The target is an RCK C-terminal domain-containing protein from Sirenicapillariaceae.

Target sequence: MMHREKPTAVSIRVCFKSCYCGIRLRDIVLPEECQMLGLVRGNNVIFVSENPEVKCDDVLLAVAINPMYSPELQLCLKKLKPLSVSQISK

Starting nanobody (VHH), numbered sequentially along the chain: QVQLVETGGGLVQAGGSLRLSCAASGRTSSINSMAWFRQAPGTEREFVALIFWVGATSYADSVKGRFVISRDNDKNMAYLQMNSLKSEDTAIYYCGASTKYYTGRIRIRSMLDYWGQGTQVTVSS

Modelled complex:
């Protein structure tokens, strides 16, 4: 029975408002069995070891080591999108 | 060592589609990522699309929404589906591969240590 599913990657472009300024890659809490790999900014890959501050238009790169957690990973990363200024209670 | 061979280039009318293929051979188990770059005459080689072996992708802004990079790890292939082609997409397209692990920050072009010979894509108006 046991066969290991291949890890599933998730990529998402970030668009920030000021309330998310200063978020660093290691500060992003991910679901179980998920890992942050890094981000792509322009023509560069910046790996999680550098722990960069996330900026608008970055493409975050993460992986669900166990693909069962891929939907949770996608949802987690989508919640990083900025809130509108008028909707702080979100 | 890794060898890369691109196929699928050719002449196509604007608005048309092409699919490029990149076959990897040799020590392919060491490949961590594959990418497509392109070079028009008189310009520097330009990033097009990147795919990590685990499936994560990134695209240049100029091709996003029109081009799709994909891979078949079992066949050691990377593909570039190019749709809605424009005359400015005319270039030699190169497949690149990374076999080393990196940390910190690196330019995508510098990360790729193997390159194919290139395949010409010509988009006529």
């Amino acid at each position: 029975m046991m066969h290991r599913e291949k890890p599933t990657a998730v990529s998402i472009r970030v668009c920030f408002k000021s309330c998310y300024c200063g978020i660093r890659l290691r500060d992003i809490v991910l679901p179980e069995e998920c890992q942050m790999l890094g981000l792509v900014r322009g023509n560069n890959v910046i790996f999680v070891s550098e722990n960069p501050e996330v900026k608008c238009d970055d493409v975050l790169l993460a992986v669900a080591i166990n693909p069962m957690y891929s939907p949770e990973l996608q949802l987690c990363l989508k919640k990083l999108k900025p809130l509108s200024v008028s909707q702080i209670s979100k | 060592q890794v060898q890369l061979v691109e196929t699928g280039g050719g002449l196509v009318q604007a608005g048309g589609s092409l699919r490029l293929s990149c076959a990897a051979s040799g020590r392919t188990s060491s490949i961590n990522s594959m990418a497509w770059f392109r070079q028009a005459p008189g310009t520097e080689r330009e990033f097009v699309a990147l795919i990590f072996w685990v499936g994560a992708t990134s695209y240049a802004d100029s091709v996003k929404g029109r081009f799709v990079i994909s891979r078949d790890n079992d066949k050691n292939m990377a593909y570039l589906q190019m749709n809605s082609l424009k005359s400015e997409d005319t270039a030699i397209y190169y497949c690149g591969a990374s076999t080393k692990y990196y940390t910190g920050r690196i330019r995508i072009r510098s990360m790729l240590d193997y390159w194919g010979q290139g395949t010409q894509v010509t988009v006529s108006s």

All structures and outcomes here are computational: prediction, not an assay, decides each answer.

## Mutant 1

Problem: Is S58A, in the binder's CDR2, predicted to leave binding intact?

Solution: Yes, and to improve it. The starting design has no reliable placement on the target, whereas the mutant docks with A58 against target V40. Removing the hydroxyl probably suits this nonpolar neighbor. The mutant becomes the current lead.

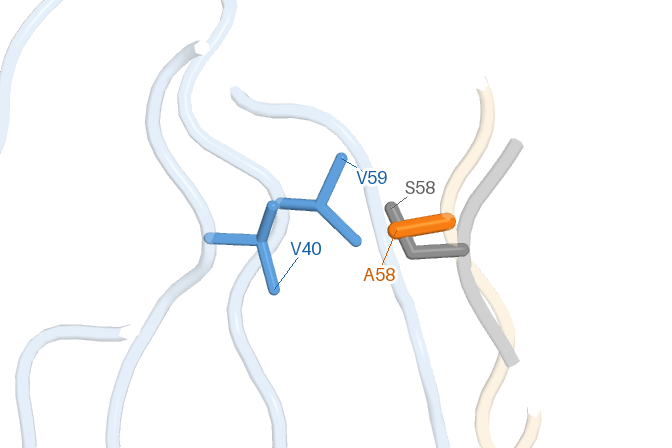
S58A beside target V40 and V59, with the old side chain gray, the new one orange and target residues blue. In every panel, a dashed line is a polar contact in that particular model; some don't hold up in repeat predictions, and the text doesn't count them.

## Mutant 2

Problem: What is the expected binding outcome of R105L, R107K and I108K in CDR3?

Solution: Probably greatly diminished binding. In the current lead, R105 rests on target I46, R107 grazes target N43 and N44, and I108 lies against target N43, N44 and V45, with a backbone hydrogen bond to N43. The mutant cannot be placed reliably and is dropped. Charging the packed position 108 may be costly, but no mutation is isolated.

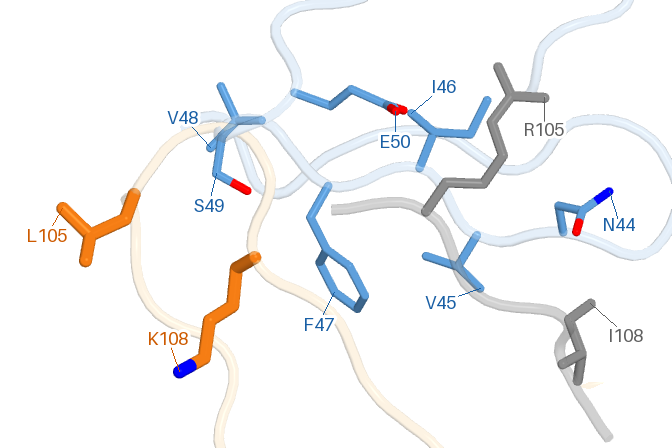
I108K and R105L overlaid on the earlier pose, with target N44 through E50.

## Mutant 3

Problem: Would I106W in CDR3 help or hurt the interaction with the target?

Solution: It is predicted to hurt badly. Binder I106 forms a backbone hydrogen bond with target V45, and with tryptophan the docking becomes uncertain. The larger ring may not fit among its present neighbors. The current lead stands.

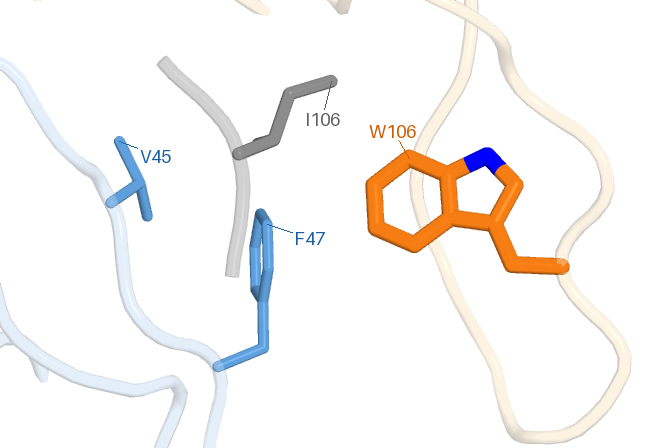
I106W overlaid on the earlier pose, with target V45 and F47.

## Mutant 4

Problem: Label R105N in CDR3 as gain, loss or neutral for predicted binding.

Solution: Neutral. Binder R105 lies against target I46, close to the like charge of target R41. Asparagine keeps the I46 contact, removes the charge and hydrogen-bonds to target N44. The exchange looks favorable but brings no clear benefit, so the current lead keeps R105.

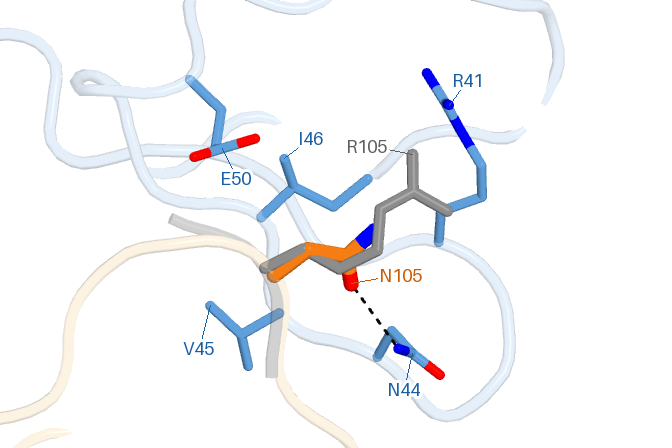
R105N with target R41, N44, V45, I46 and E50.

## Mutant 5

Problem: Do T99I, T103N and I106M in CDR3 leave predicted binding intact?

Solution: No, they severely impair it in the prediction. Binder T99 has no stable target contact, T103 brushes target F47 and S49, and I106 pairs with the backbone of target V45. The mutant has no dependable docking and is discarded. These contacts do not reveal which mutation is responsible.

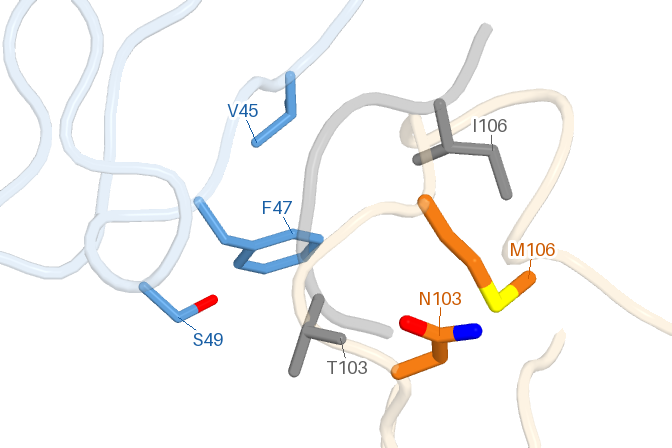
I106M and T103N with target V45, F47 and S49.

## Mutant 6

Problem: What is the expected binding outcome of G104L, R105H and I106Q in CDR3?

Solution: Probably much weaker binding. The backbone of binder G104 hydrogen-bonds to target F47 and S49, while R105 contacts target I46 and I106 bonds to target V45. This stretch runs along a target strand, and replacing it leaves no convincing complex. A side chain at 104 may obstruct the pairing, though all three mutations could contribute. None is kept.

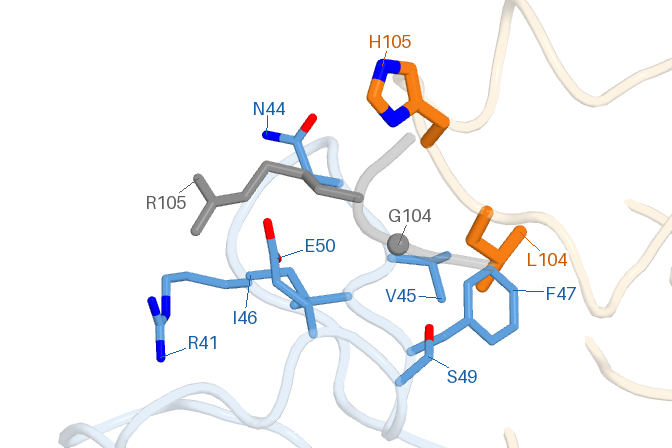
G104L and R105H overlaid on the earlier pose, near target R41, I46, F47 and S49.

## Mutant 7

Problem: Would G104R alone help or hurt the interaction?

Solution: Hurt, by a large predicted margin. Glycine hydrogen-bonds to target F47 and S49 through its backbone, while the arginine mutant finds no reliable placement. Having no side chain, glycine probably permits a close approach or a backbone shape that arginine cannot match. G104 stays.

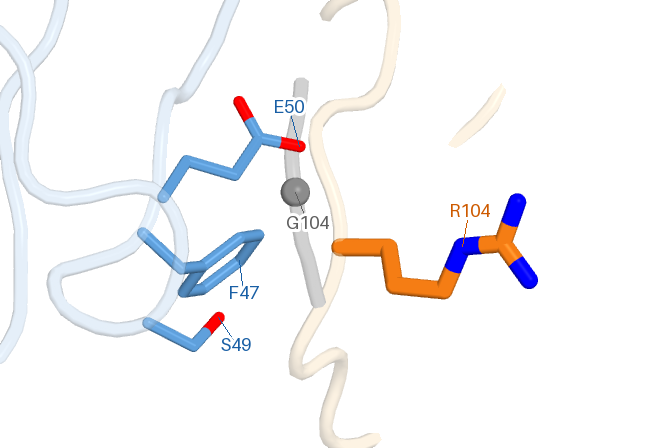
G104R with target F47, S49 and E50.

## Mutant 8

Problem: Label F52I in CDR2 plus Y102R in CDR3 as gain, loss or neutral for binding.

Solution: A predicted gain. Binder F52 contacts target V45 and L61, and isoleucine retains only L61. Arginine at 102 leans on target F47, as tyrosine does. Elsewhere, binder W53 now meets target V63 and binder A56 meets target A9. A smaller residue at 52 may let CDR2 settle against this nonpolar surface, but neither mutation is tested alone. Both enter the current lead.

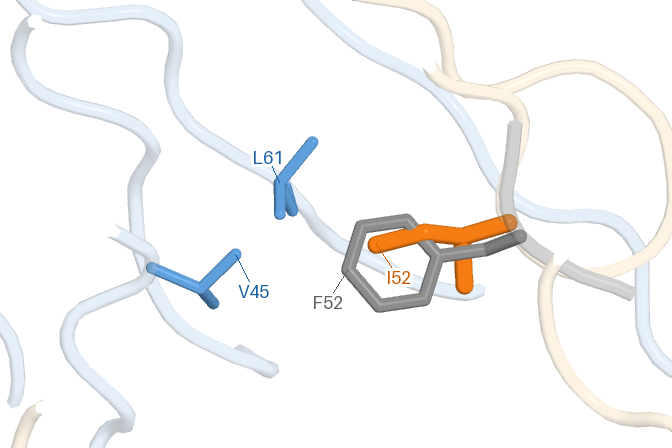
F52I with target V45 and L61.

## Mutant 9

Problem: With I52 and R102 now in the binder, does I106W leave binding intact?

Solution: No, it is predicted to impair binding severely. I106 still bonds to the backbone of target V45 in the current lead, and the mutant again lacks a trustworthy docking. These surroundings, too, seem unable to accommodate the ring. The current lead is unchanged.

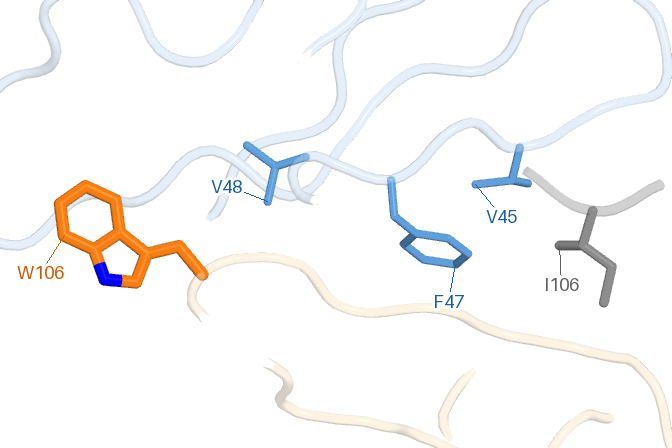
I106W overlaid on the earlier pose, with target V45, F47 and V48.

## Mutant 10

Problem: What is the expected binding outcome of G104N in CDR3?

Solution: Probably sharply diminished binding. Glycine's hydrogen bonds to target F47 and S49 disappear, and asparagine only skims target V45, F47 and E50. The backbone of binder T103 bonds to S49 instead. In CDR2, W53 leaves target V63 and A56 shifts from target A9 to L61, suggesting that the disturbance spreads across the interface. The mutation is dropped.

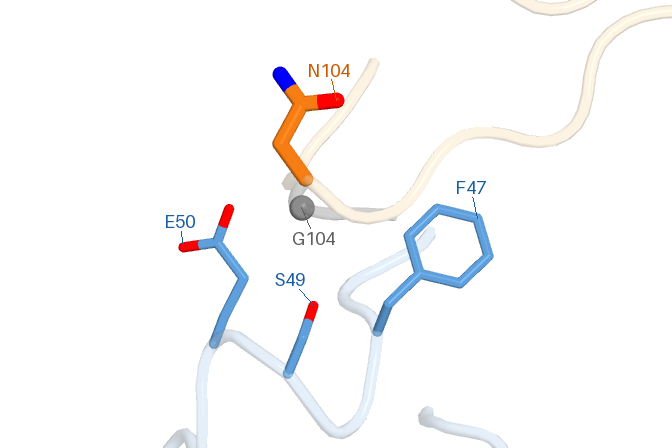
G104N with target F47, S49 and E50.

## Mutant 11

Problem: Would G104T help or hurt the interaction?

Solution: It is predicted to hurt greatly. Threonine loses the same hydrogen bonds and only grazes target F47 and E50. CDR2 contacts shift as with asparagine, and new bonds from the backbones of binder T103 and R105 to target S49 and E50, respectively, do not compensate. Even a modest side chain appears to disrupt the strand pairing, so G104 remains.

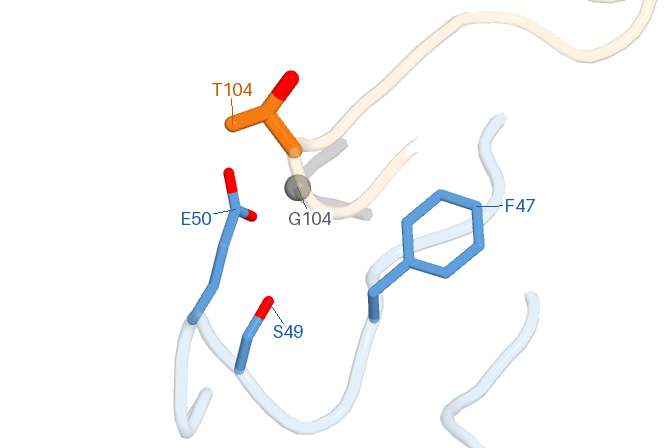
G104T with target F47, S49 and E50.

## Mutant 12

Problem: Label L50P and T57S in CDR2, with R105K in CDR3, as gain, loss or neutral for binding.

Solution: A large predicted loss. Binder L50 lightly touches target V40 and V45, the T57 backbone bonds to target S11, and R105 rests on target I46. The mutant cannot be docked with confidence and is set aside. Proline lacks a backbone amide hydrogen and may distort the binder's strand, although its effect is not separated from the others.

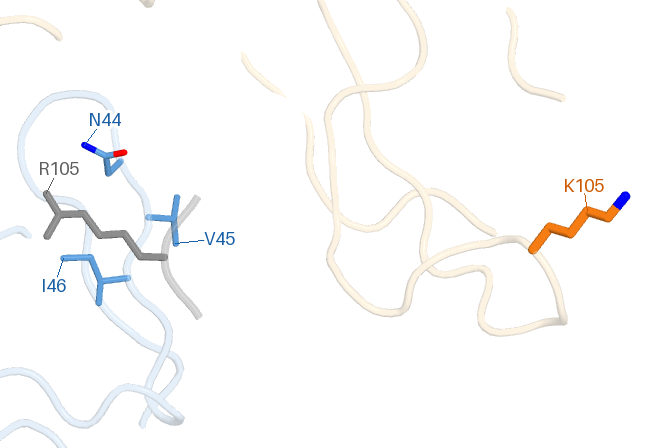
R105K overlaid on the earlier pose, with target N44, V45 and I46.

## Mutant 13

Problem: Do I52L in CDR2 and R102L and I106W in CDR3 leave binding intact?

Solution: Yes, and they are predicted to improve it. W106 preserves isoleucine's backbone bond to target V45 and adds packing against target F47, which L102 also contacts in place of arginine. L52 trades firm contact with target L61 for light touches on L37, F47 and L61. Binder V54 replaces W53 against target V63, A56 moves from target A9 to L61, and T103 hydrogen-bonds to target S49.

Since I106W alone fares badly twice, its effect evidently depends on context. One or both leucines may make room for the ring. All three mutations join the current lead.

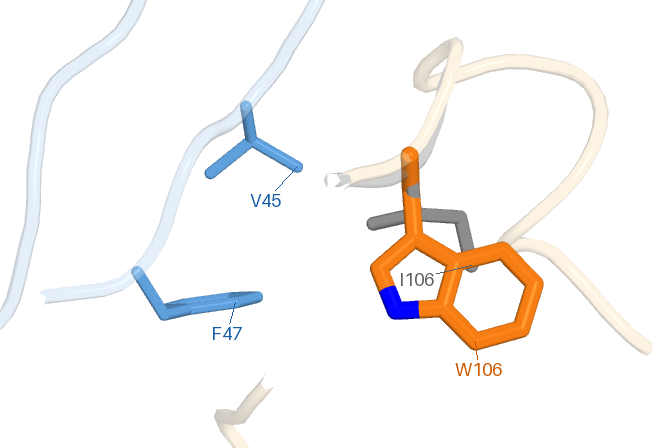
I106W with target V45 and F47.

## Mutant 14

Problem: What is the expected binding outcome of A56L in CDR2 with L102F in CDR3?

Solution: Probably much diminished binding. Binder A56 sits against target L61 and binder L102 against target F47, and enlarging both leaves no reliable complex. The replacements are still hydrophobic, so crowding at either site is a plausible cause. Neither is carried forward.

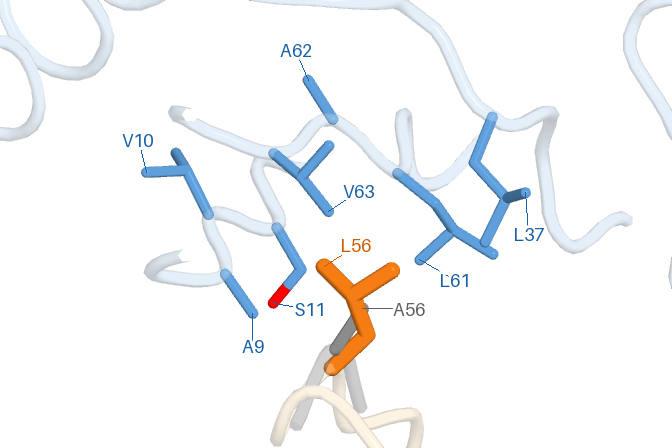
A56L near target A9, S11, L37, L61 and V63.

## Mutant 15

Problem: Would S33A in CDR1 help or hurt the interaction?

Solution: Neither, really, according to the prediction. Binder position 33 makes no lasting target contact as serine or alanine, which probably explains why the hydroxyl matters little. The current lead keeps S33.

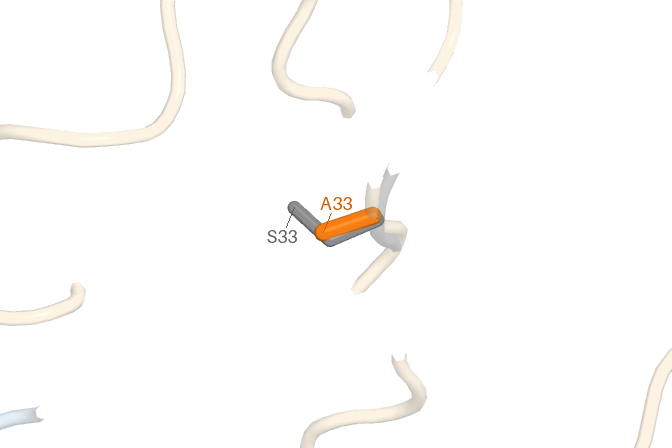
S33A, with no target residue close enough to be drawn.

## Mutant 16

Problem: Label L102F, G104M and I108N in CDR3 as gain, loss or neutral for binding.

Solution: Loss, predicted to be large. Binder L102 contacts target F47, G104 bonds to target F47 and S49, and I108 covers target N43 through V45. The mutant has no credible placement and is rejected. Given the single mutations at 104, losing glycine may be enough, though a bulkier 102 or polar 108 could add to the damage.

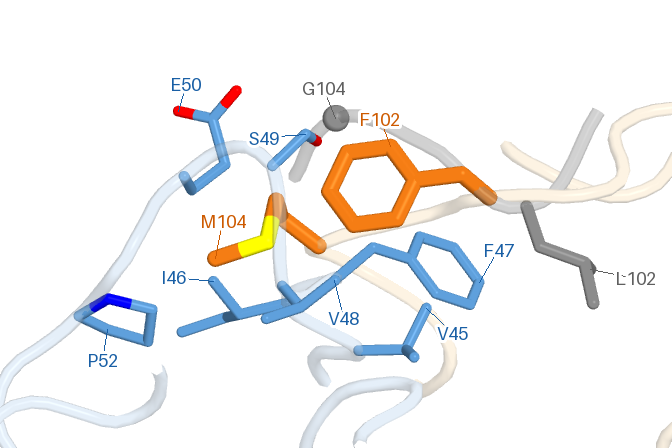
G104M and L102F overlaid on the earlier pose, with target V45 through E50 and P52.

## Mutant 17

Problem: Does R109E in CDR3 leave binding intact?

Solution: Yes, and predicted binding improves. Neither arginine nor glutamate here touches the target consistently, so the contacts do not explain the gain. Reversing the charge might ease longer-range repulsion from a site containing target R13 and R41, but that is conjecture. The mutation is kept.

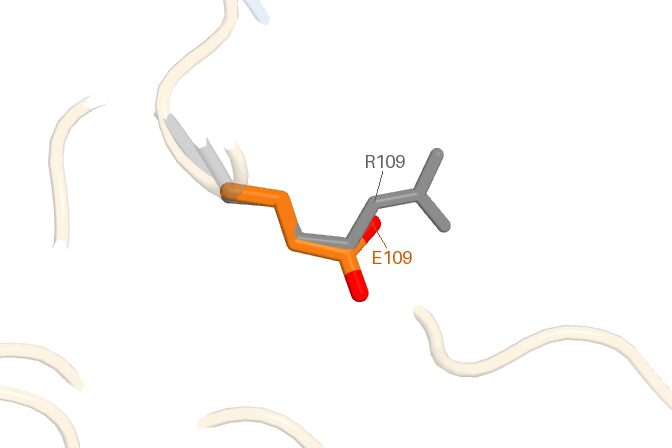
R109E, with no target residue near enough to be shown.

## The best design

Mutant 17 is the best overall, carrying F52L, S58A, Y102L, I106W and R109E. Its modelled interface is confident, and its predicted binding is far better than that of the start.

Final sequence: QVQLVETGGGLVQAGGSLRLSCAASGRTSSINSMAWFRQAPGTEREFVALILWVGATAYADSVKGRFVISRDNDKNMAYLQMNSLKSEDTAIYYCGASTKYLTGRWRIESMLDYWGQGTQVTVSS

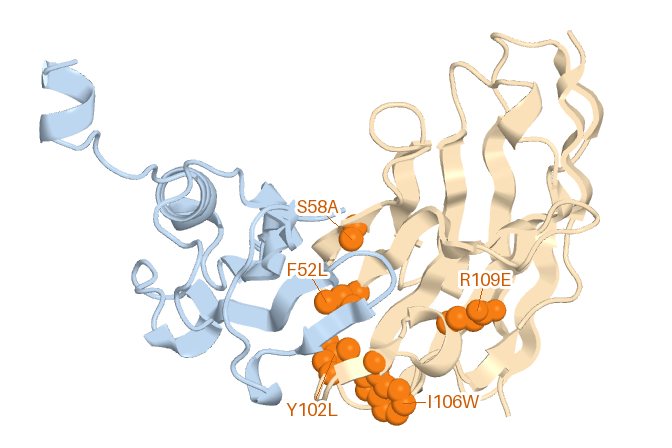
The whole final complex, with the target pale blue, the binder pale orange and side chains that differ from the start as orange spheres.

## What this target wants

The predictions favor a CDR3 that pairs backbone to backbone with the target, joining binder 104, 106 and 108 to target F47, V45 and N43. Glycine at 104 is the clearest requirement, since every replacement tried fares far worse. Around it, they favor hydrophobic side chains: binder L102, W106 and M111 against target F47, and binder I108 and M111 against target V45. Binder T103 adds a hydrogen bond to target S49, while position 105 contacts target I46 and does about equally well as arginine or asparagine.

In CDR2, the favored design sets small nonpolar residues on nonpolar partners, with binder V54, A56 and A58 on target V63, L61 and V40. The backbone of binder T57 bonds to target S11. Outside the direct contacts, glutamate is preferred to arginine at binder 109.

The predictions argue against a side chain at binder 104, and support W106 only in the company of L52 and L102. Extra bulk at binder 56 and 102, polar or charged residues at 108 and proline at 50 also look risky, though that evidence comes only from combined mutations.